The target was large ribosomal subunit protein mL53 from Dothideomycetes.

Target sequence: MITKFITSVSTTFSPFNARSGKTARSFLALLPPNARQNMKIDVKMLPRAAPSTSSNSAKPEPAAVLLLGFKDGKQMSLDLEKLKIKDVQEEVDRHSRLLGRQEELTGN

Starting antibody Fv, numbered sequentially along each chain: VH: QVQLVQSGAEVKKPGASVKVSCKAFGYTFTLYSIHWVRQAPGQGLEWVGWINPNSGDTNYAQKFQGRVTMTRDTSISTAYMELSRLRSDDTAVYYCARENMSRPSSSPFDYWGQGTMVTVSS VL: DIQMTQSPSSVSASVGDRVTIACRASQSIDDYLNWYQQRPGKAPQLLIYAASNLYSGVPSRFSGSGSGTDFTLTINSLQPEDFATYYCQQDLLATSTFGGGTKLEIK

The predicted pose of the binder on its target:
């Protein structure tokens, strides 16, 4: 996974959502060990949903969204309920390859 | 369920400024960039620029550099486009559109506002 | 900037016809091309993204093809609701540009 052009990573996920929670953790595990030196990482794990004091049920465990900021100022919003970790890598690498091509053409 | 609702039509004199609003409904506003596209009467679509509502970062078409300012207010899920030093050839319908960058290989505009007519006449 | 050229600028056709609309980029944009339909008095609507992918809810009579610099939108078996203006758009990186449009009129 090409991470050179990622400037920020943000996700809030429930570890109790077996699909999007797994994908969120898998993505974070693919980041390089020194990622925090080069990007802002903002991760929050949600507690299990609890009913209100006057209500008897909570909504299903929320799906996670992965929000990535890139060097060009654009953002990528990935629905982790729909995407597997391989799909996430493909989308990240696609945009990163474009930015790499642009950097070569402009010397940036 | 996703909807972009724009402010009403405006009539301006040359040299004035106009500020168009675009309110988002049915999705988390900060997750998707907002583009502005205009269309002069009987003409095609012309891209004006985009704003990242999470960071506030913007990018403008060269033609509009120095005359356009894009902002947002995340507390009310609203994007704004302000165009200054208006002239008669700025008469157009101005659209806001949501960019969906989570699609493979491209960043299409999947939802559009209804458009705001801006008329510049003396 | 990347210039997008559409041809023809207008076309007349009948219900049931097959219509082809061309879009050419001034330099390679790989498959970073989208197609939009605009009915009179309405905002544009997304039809095709990434050159060939049909957007959700778009009828299968619409198809897109091409890569690099030359792209085609095809409408098989025209319906009355298909009489509109069609725009291609490149979205390669930070800047975006639209083609000049193709107006599809009833014969």
């Amino acid at each position: 996974m090409i991470t050179k052009f990622i400037t920020s990573v943000s996700t809030t996920f429930s570890p109790f959502n077996a699909r999007s929670g797994k994908t969120a953790r898998s993505f974070l595990a693919l980041l390089p060990p020194n990622a925090r030196q080069n990007m802002k990482i903002d991760v929050k794990m949600l507690p299990r949903a609890a009913p209100s004091t006057s209500s008897n049920s909570a909504k299903p465990e929320p799906a996670a969204v992965l929000l990535l900021g890139f060097k060009d100022g654009k953002q990528m919003s990935l629905d982790l309920e729909k995407l597997k970790i391989k799909d996430v890598q493909e989308e990240v690498d696609r945009h990163s390859r474009l930015l790499g091509r642009q950097e070569e053409l402009t010397g940036n | 369920q996703v909807q972009l609702v724009q402010s009403g039509a405006e009539v301006k004199k040359p040299g004035a400024s106009v500020k168009v609003s675009c309110k988002a409904f049915g999705y988390t506003f900060t997750l998707y960039s907002i583009h502005w596209v205009r269309q002069a009467p009987g003409q095609g679509l012309e891209w004006v620029g985009w704003i990242n509502p999470n960071s506030g970062d913007t990018n403008y078409a060269q033609k509009f550099q120095g005359r356009v300012t894009m902002t947002r207010d995340t507390s009310i899920s609203t994007a704004y486009m302000e165009l200054s030093r208006l002239r008669s050839d700025d008469t157009a319908v101005y659209y806001c559109a949501r960019e969906n960058m989570s699609r493979p290989s491209s960043s299409p505009f999947d939802y559009w506002g209804q458009g705001t007519m801006v008329t510049v006449s003396s | 900037d990347i210039q997008m050229t559409q041809s023809p600028s207008s076309v007349s056709a009948s219900v049931g016809d097959r219509v082809t609309i061309a879009c050419r980029a001034s330099q390679s944009i790989d498959d970073y091309l989208n197609w939009y339909q605009q009915r009179p008095g309405k905002a544009p609507q997304l039809l095709i993204y990434a050159a060939s992918n049909l957007y959700s809810g778009v009828p299968s009579r619409f198809s897109g093809s091409g890569s690099g610099t030359d792209f085609t939108l095809t409408i098989n078996s025209l319906q009355p609701e298909d009489f509109a203006t069609y725009y291609c758009q490149q979205d390669l990186l930070a800047t975006s540009t639209f083609g000049g449009g193709t107006k599809l009129e009833i014969k």

All structures and outcomes here came from a prediction model rather than from measurement, so real binding may differ.

Round 1 changed heavy tyrosine 32 to asparagine and heavy tryptophan 50 to arginine. The tyrosine, in CDR-H1, grazed target Gln75 and Ser77, while the tryptophan, in CDR-H2, lay against target Gly73 and Lys74. Predicted binding was sharply reduced, and the antibody could not be placed with confidence. Putting a positive charge beside a lysine may have hurt, but either edit could have been responsible.

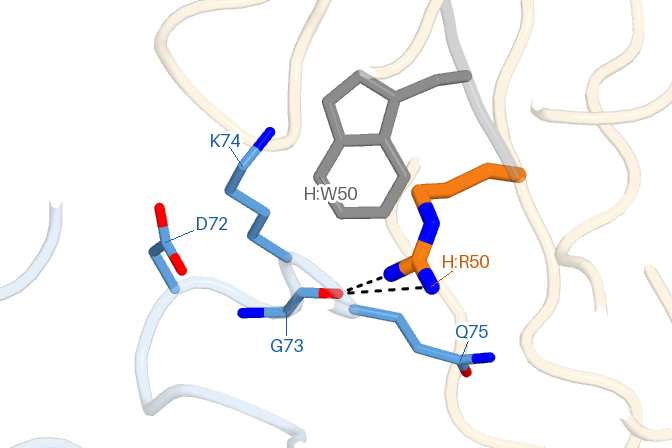
Heavy tryptophan 50 to arginine near target Gly73 and Lys74, with the old side chain gray, the new one orange and target residues blue. In every panel, a dashed line is a polar contact in that particular model; the text goes by what most predictions agree on, which may be fewer bonds.

Round 2 took the same two positions in the starting design, changing heavy tyrosine 32 to threonine and heavy tryptophan 50 to glutamate. This ranked lower than the baseline and gave no reliable pose. Both pairs had removed two aromatic rings, so lost packing seemed a likelier common cause than the charge at position 50.

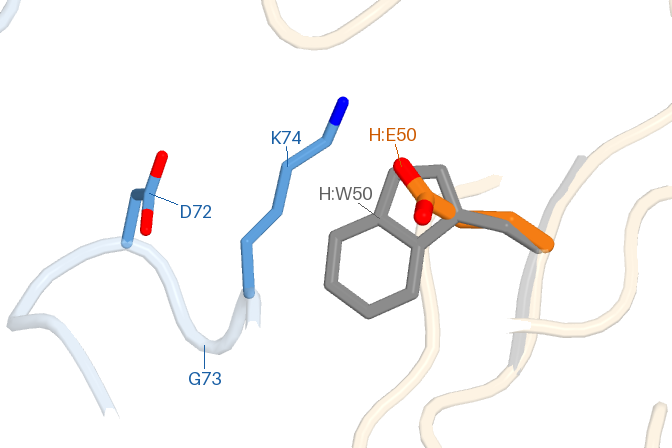
Heavy tryptophan 50 to glutamate, overlaid on the baseline pose beside target Asp72, Gly73 and Lys74.

Round 3 combined heavy asparagine 54 to phenylalanine with light aspartate 30 to proline. The asparagine, in CDR-H2, brushed target Leu67 and Gln75, and the aspartate, in CDR-L1, formed a salt bridge with target Arg101. The pair came out far behind in the prediction, with its placement uncertain. Proline cannot form that bridge and restricts the backbone, though the bulky phenylalanine may also have fitted poorly.

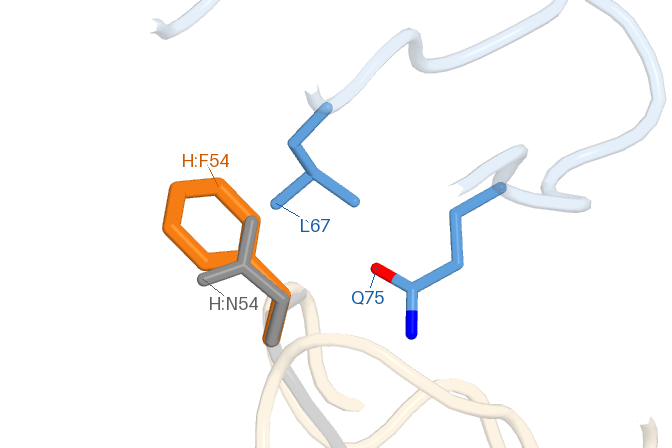
Heavy asparagine 54 to phenylalanine, overlaid on the baseline pose beside target Leu67 and Gln75.

Round 4 changed heavy methionine 101 to tyrosine in CDR-H3, where the methionine nestled against target Lys74, Met76 and His95. The variant ranked much lower, and no dependable complex emerged. A flexible methionine could probably follow that surface in a way that a broad, rigid ring could not.

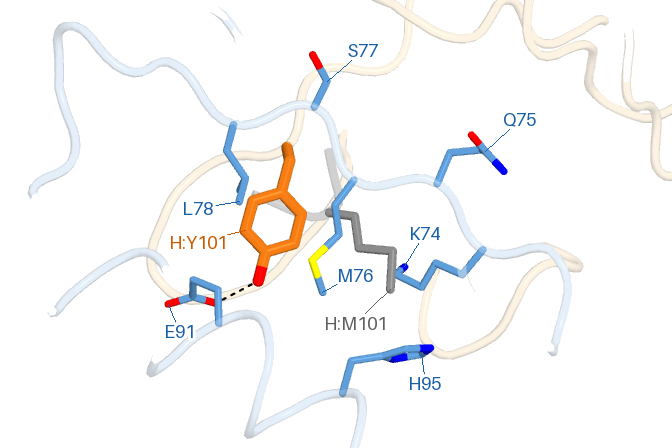
Heavy methionine 101 to tyrosine among target residues including Lys74, Met76 and His95.

Round 5 made one edit, heavy tyrosine 32 to glutamine, at the ring that skimmed target Gln75 and Ser77. Predicted binding was greatly reduced, leaving no trustworthy pose. Such faint contacts did not explain the loss, and the ring may instead have supported the antibody's own loops. This also meant that rounds 1 and 2 could not be blamed on heavy Trp50 alone.

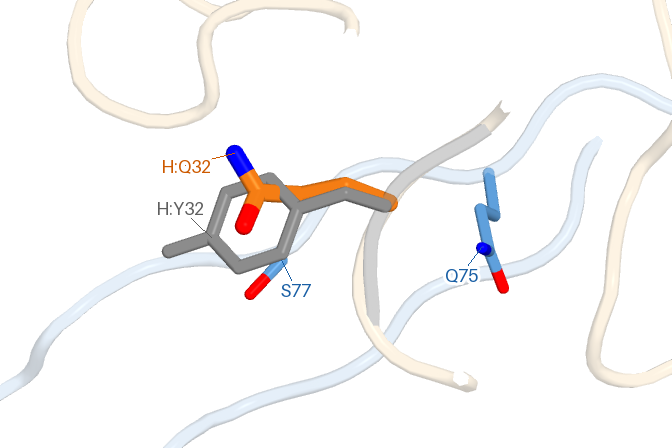
Heavy tyrosine 32 to glutamine, overlaid on the baseline pose beside target Gln75 and Ser77.

Round 6 changed heavy serine 33 to asparagine in CDR-H1, where the serine only just reached target Gln75. Predicted binding was improved, and this became the baseline. Heavy Asn33 made hydrogen bonds to target Gln75 and to the backbone of target Gly73. Its longer side chain, with an amide that both donates and accepts hydrogen bonds, apparently spanned a gap that serine had left open.

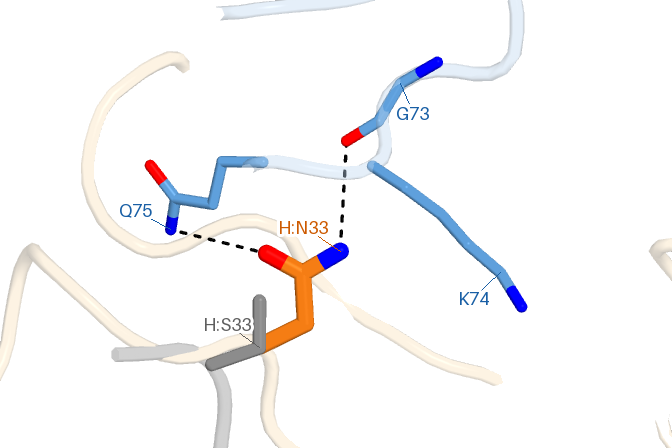
Heavy serine 33 to asparagine beside target Gly73, Lys74 and Gln75.

Round 7 changed heavy glutamate 99 to glutamine. This CDR-H3 residue rested against target Lys74 and formed a salt bridge with it. The edit fell far behind the baseline, and the prediction settled on no clear pose. Since glutamine has nearly the same shape, the missing negative charge was the likely cause.

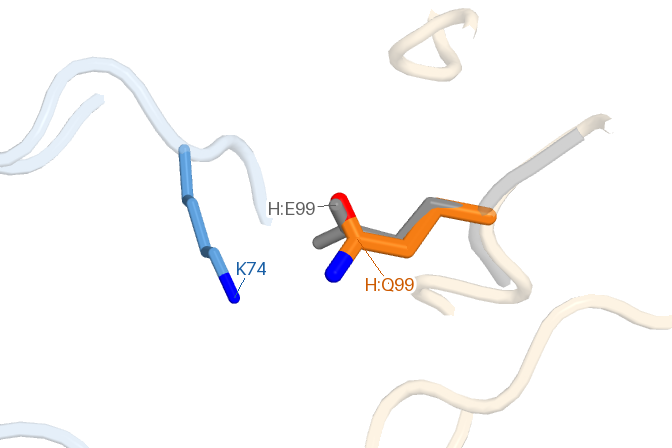
Heavy glutamate 99 to glutamine, overlaid on the baseline pose beside target Lys74.

Round 8 paired heavy serine 106 to tyrosine with light aspartate 30 to tryptophan. The serine, in CDR-H3, had marginal contact with target Arg94, and the aspartate still bridged to target Arg101. Predicted binding was essentially unchanged, so neither edit was kept. The antibody adopted a different pose, with light Trp30 against target Leu98 and Gln102 and heavy Tyr106 finding no consistent partner. New packing may have offset the lost salt bridge.

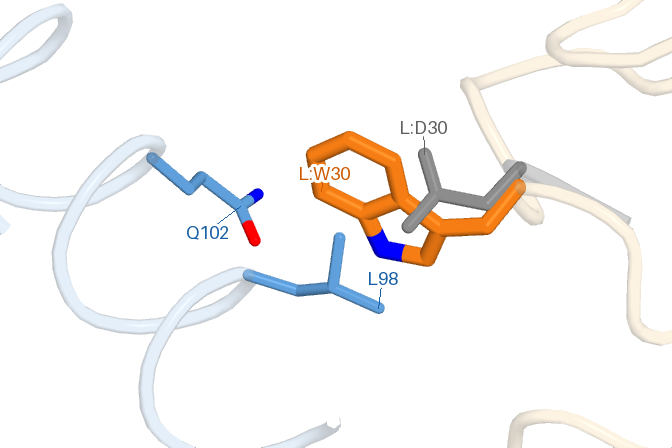
Light aspartate 30 to tryptophan near target Leu98 and Gln102, with the baseline antibody overlaid on the variant's pose.

Round 9 changed heavy serine 102 to aspartate, at a CDR-H3 position that lightly touched target Glu91. It ranked far lower and could not be docked convincingly. Repulsion from that glutamate or a change in loop shape was possible, but the slight original contact did not settle the matter.

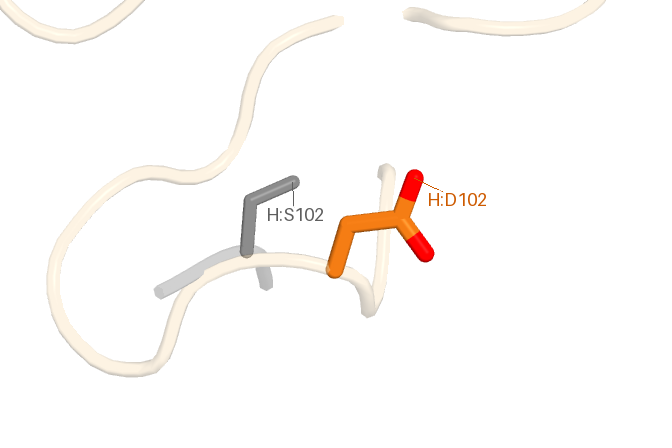
Heavy serine 102 to aspartate, overlaid on the baseline pose, with no target residue near enough to draw.

Round 10 changed light isoleucine 29 to aspartate in CDR-L1, at the edge of contact with target Arg101. The variant came out behind. The new aspartate only grazed target Leu98 and Arg101. Elsewhere, light Asp91 gained a salt bridge to target Lys74, but heavy Asn52 lost its hydrogen bond to the target Gly73 backbone and light Leu92 came off target Leu98. The isoleucine had perhaps anchored its loop, so that replacing it shifted the wider interface.

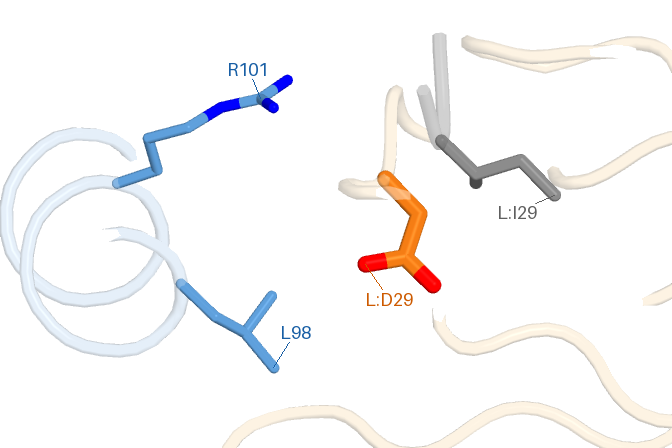
Light isoleucine 29 to aspartate near target Leu98 and Arg101.

Round 11 combined heavy leucine 31 to tyrosine with heavy serine 105 to aspartate. The leucine, in CDR-H1, sat against target Leu67. The serine, in CDR-H3, hydrogen bonded through its backbone to target Glu91 and Arg94, and through its side chain to the Glu91 backbone. The pair ranked higher, and both edits joined the baseline.

Heavy Tyr31 covered target Val65, Leu67 and Ser77, while heavy Asp105 formed a salt bridge with target Lys82. In exchange, heavy Pro104 left target Arg94, and heavy Ser107 lost its hydrogen bond to target Lys74. Broader packing on the target's strands, the new charge pair, or both could have supplied the gain.

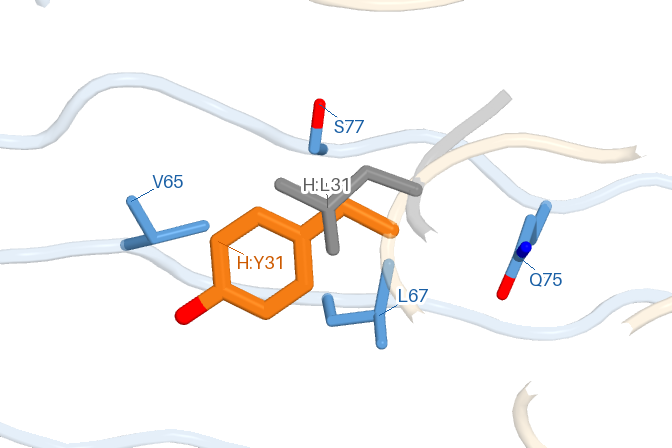
Heavy leucine 31 to tyrosine beside target Val65, Leu67, Gln75 and Ser77.

Round 12 changed heavy proline 104 to glutamate and light tyrosine 55 to glutamate. The proline, in CDR-H3, now lay against target Lys82 and Leu83, whereas the tyrosine, in CDR-L2, had no stable target contact. Predicted binding was strongly reduced, with no credible pose. An acid at heavy position 104 may have been repelled by target Asp79 or Glu91, although the light edit could not be ruled out.

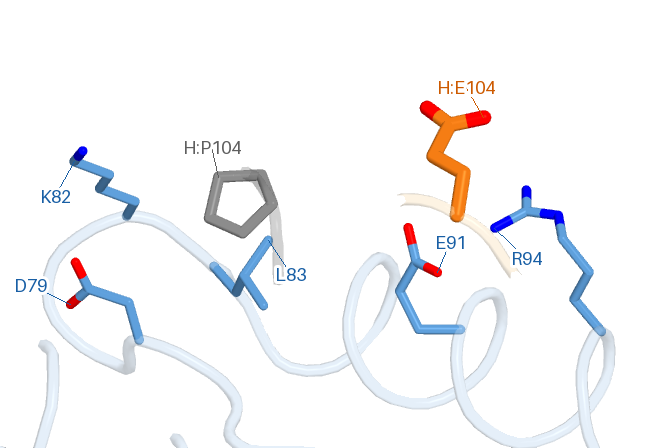
Heavy proline 104 to glutamate, overlaid on the baseline pose among target Asp79, Lys82, Leu83, Glu91 and Arg94.

Round 13 changed heavy asparagine 33 to phenylalanine, replacing the amide that bonded to target Gly73 and Gln75. This ranked far below the baseline, and its pose was unresolved. Phenylalanine could make neither hydrogen bond and was probably too large for a spot so close to the target backbone.

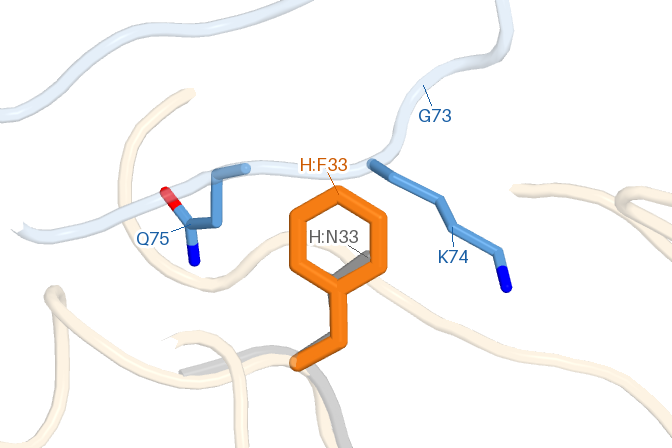
Heavy asparagine 33 to phenylalanine, overlaid on the baseline pose beside target Gly73, Lys74 and Gln75.

Round 14 changed heavy asparagine 52 to serine in CDR-H2. This asparagine also hydrogen bonded to target Gln75 and the Gly73 backbone. The variant came out a long way behind, without a reliable placement. Serine is polar too, but it was probably too short to reach the same partners.

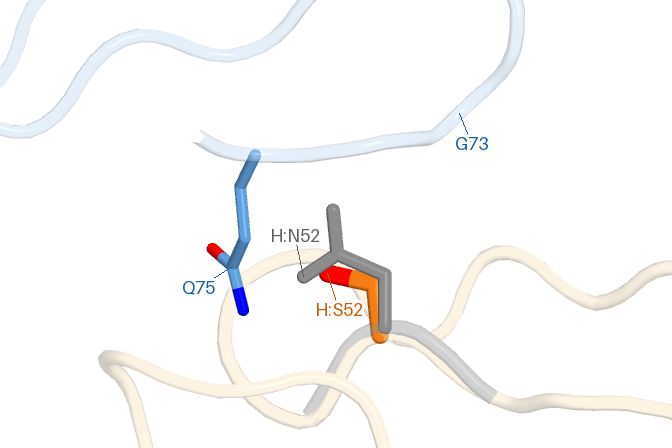
Heavy asparagine 52 to serine, overlaid on the baseline pose beside target Gly73 and Gln75.

Round 15 paired heavy serine 102 to glutamate with light leucine 92 to lysine. The serine now brushed target Ser77. The leucine, in CDR-L3, leaned on target Leu98 and hydrogen bonded through its backbone to target Gln102. Predicted binding was much reduced, and the complex was uncertain. Either a charge against the nonpolar Leu98 or another acid at heavy position 102, echoing round 9, could have been the cause.

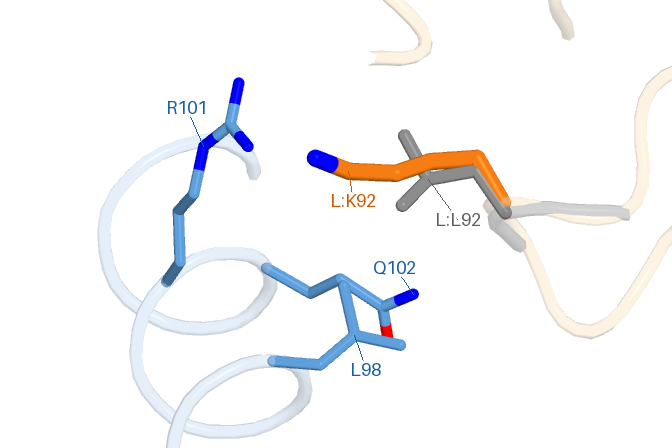
Light leucine 92 to lysine, overlaid on the baseline pose beside target Leu98, Arg101 and Gln102.

Round 16 changed heavy proline 104 to alanine, removing the ring that contacted target Lys82 and Leu83. It came out far ahead in the prediction and was kept. Heavy Ala104 tucked against Glu91, Arg94 and His95 on the target helix, with a hydrogen bond from its backbone to Glu91. Heavy Met101 gained a backbone-to-backbone hydrogen bond with target Ser77, and heavy Ser107 recovered its bond to target Lys74.

Some contacts were given up: heavy Trp50 and Glu99 lost their packing against target Asp72 and Lys74, respectively, and heavy Asn52 lost its bond to target Gly73. Removing proline's constraint probably let CDR-H3 settle against both helix and strand. Being small and neutral may have mattered as well, given how the pair containing glutamate here had fared.

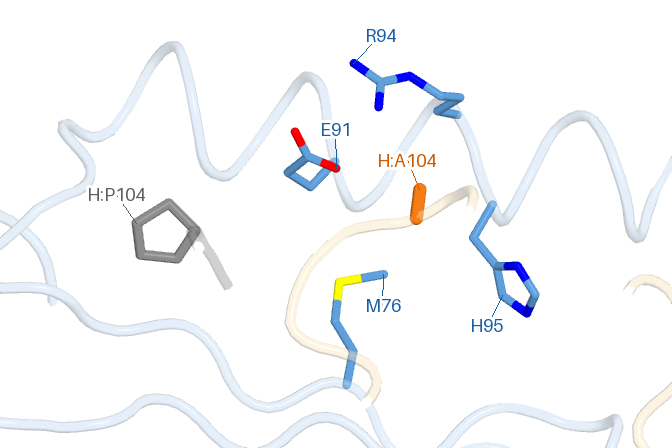
Heavy proline 104 to alanine near target Met76, Glu91, Arg94 and His95, with the earlier antibody overlaid on the variant's pose.

The best design came from round 16 and ranked far higher than the start, with a confidently predicted interface. It carried four heavy chain edits: leucine 31 to tyrosine, serine 33 to asparagine, proline 104 to alanine and serine 105 to aspartate.

Final sequence: VH: QVQLVQSGAEVKKPGASVKVSCKAFGYTFTYYNIHWVRQAPGQGLEWVGWINPNSGDTNYAQKFQGRVTMTRDTSISTAYMELSRLRSDDTAVYYCARENMSRADSSPFDYWGQGTMVTVSS VL: DIQMTQSPSSVSASVGDRVTIACRASQSIDDYLNWYQQRPGKAPQLLIYAASNLYSGVPSRFSGSGSGTDFTLTINSLQPEDFATYYCQQDLLATSTFGGGTKLEIK

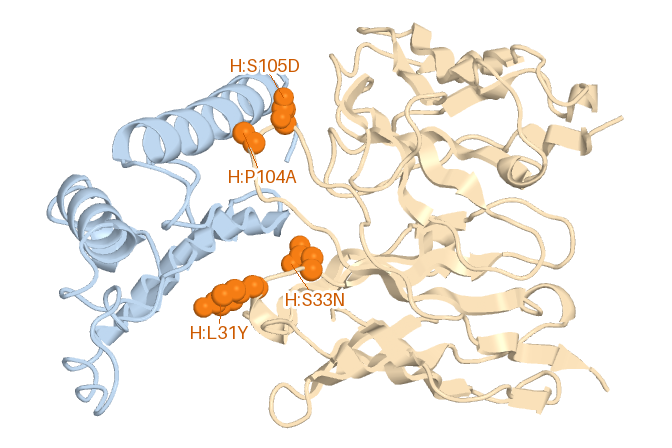
The whole final complex, with the target pale blue, the antibody pale orange and side chains that differ from the start shown as orange spheres.

Overall, the predictions favored a binder that gripped the target strand from Gly73 to Ser77 along with the nearby helix. The strand called for a hydrogen-bonding amide at heavy position 33, a flexible methionine at heavy 101 and a tyrosine at heavy 32. Heavy Tyr31 covered target Val65 and Leu67, and heavy Trp50 covered target Gly73, though neither was tested alone. On the helix, the predictions favored a small, neutral residue at heavy 104, while light Tyr32 and Leu92 provided packing around target Leu98.

Heavy Glu99 and Asn52 looked worth keeping because even conservative replacements ranked far lower, although neither was among the final model's main contacts. The case for heavy Asp105 was weaker, since it was never isolated and its salt bridge did not appear in the final interface. The edits to avoid were bulky rings at heavy 33 or 101, acids at heavy 102 or light 29, a shorter side chain at heavy 52, and loss of the ring at heavy 32 or the charge at heavy 99.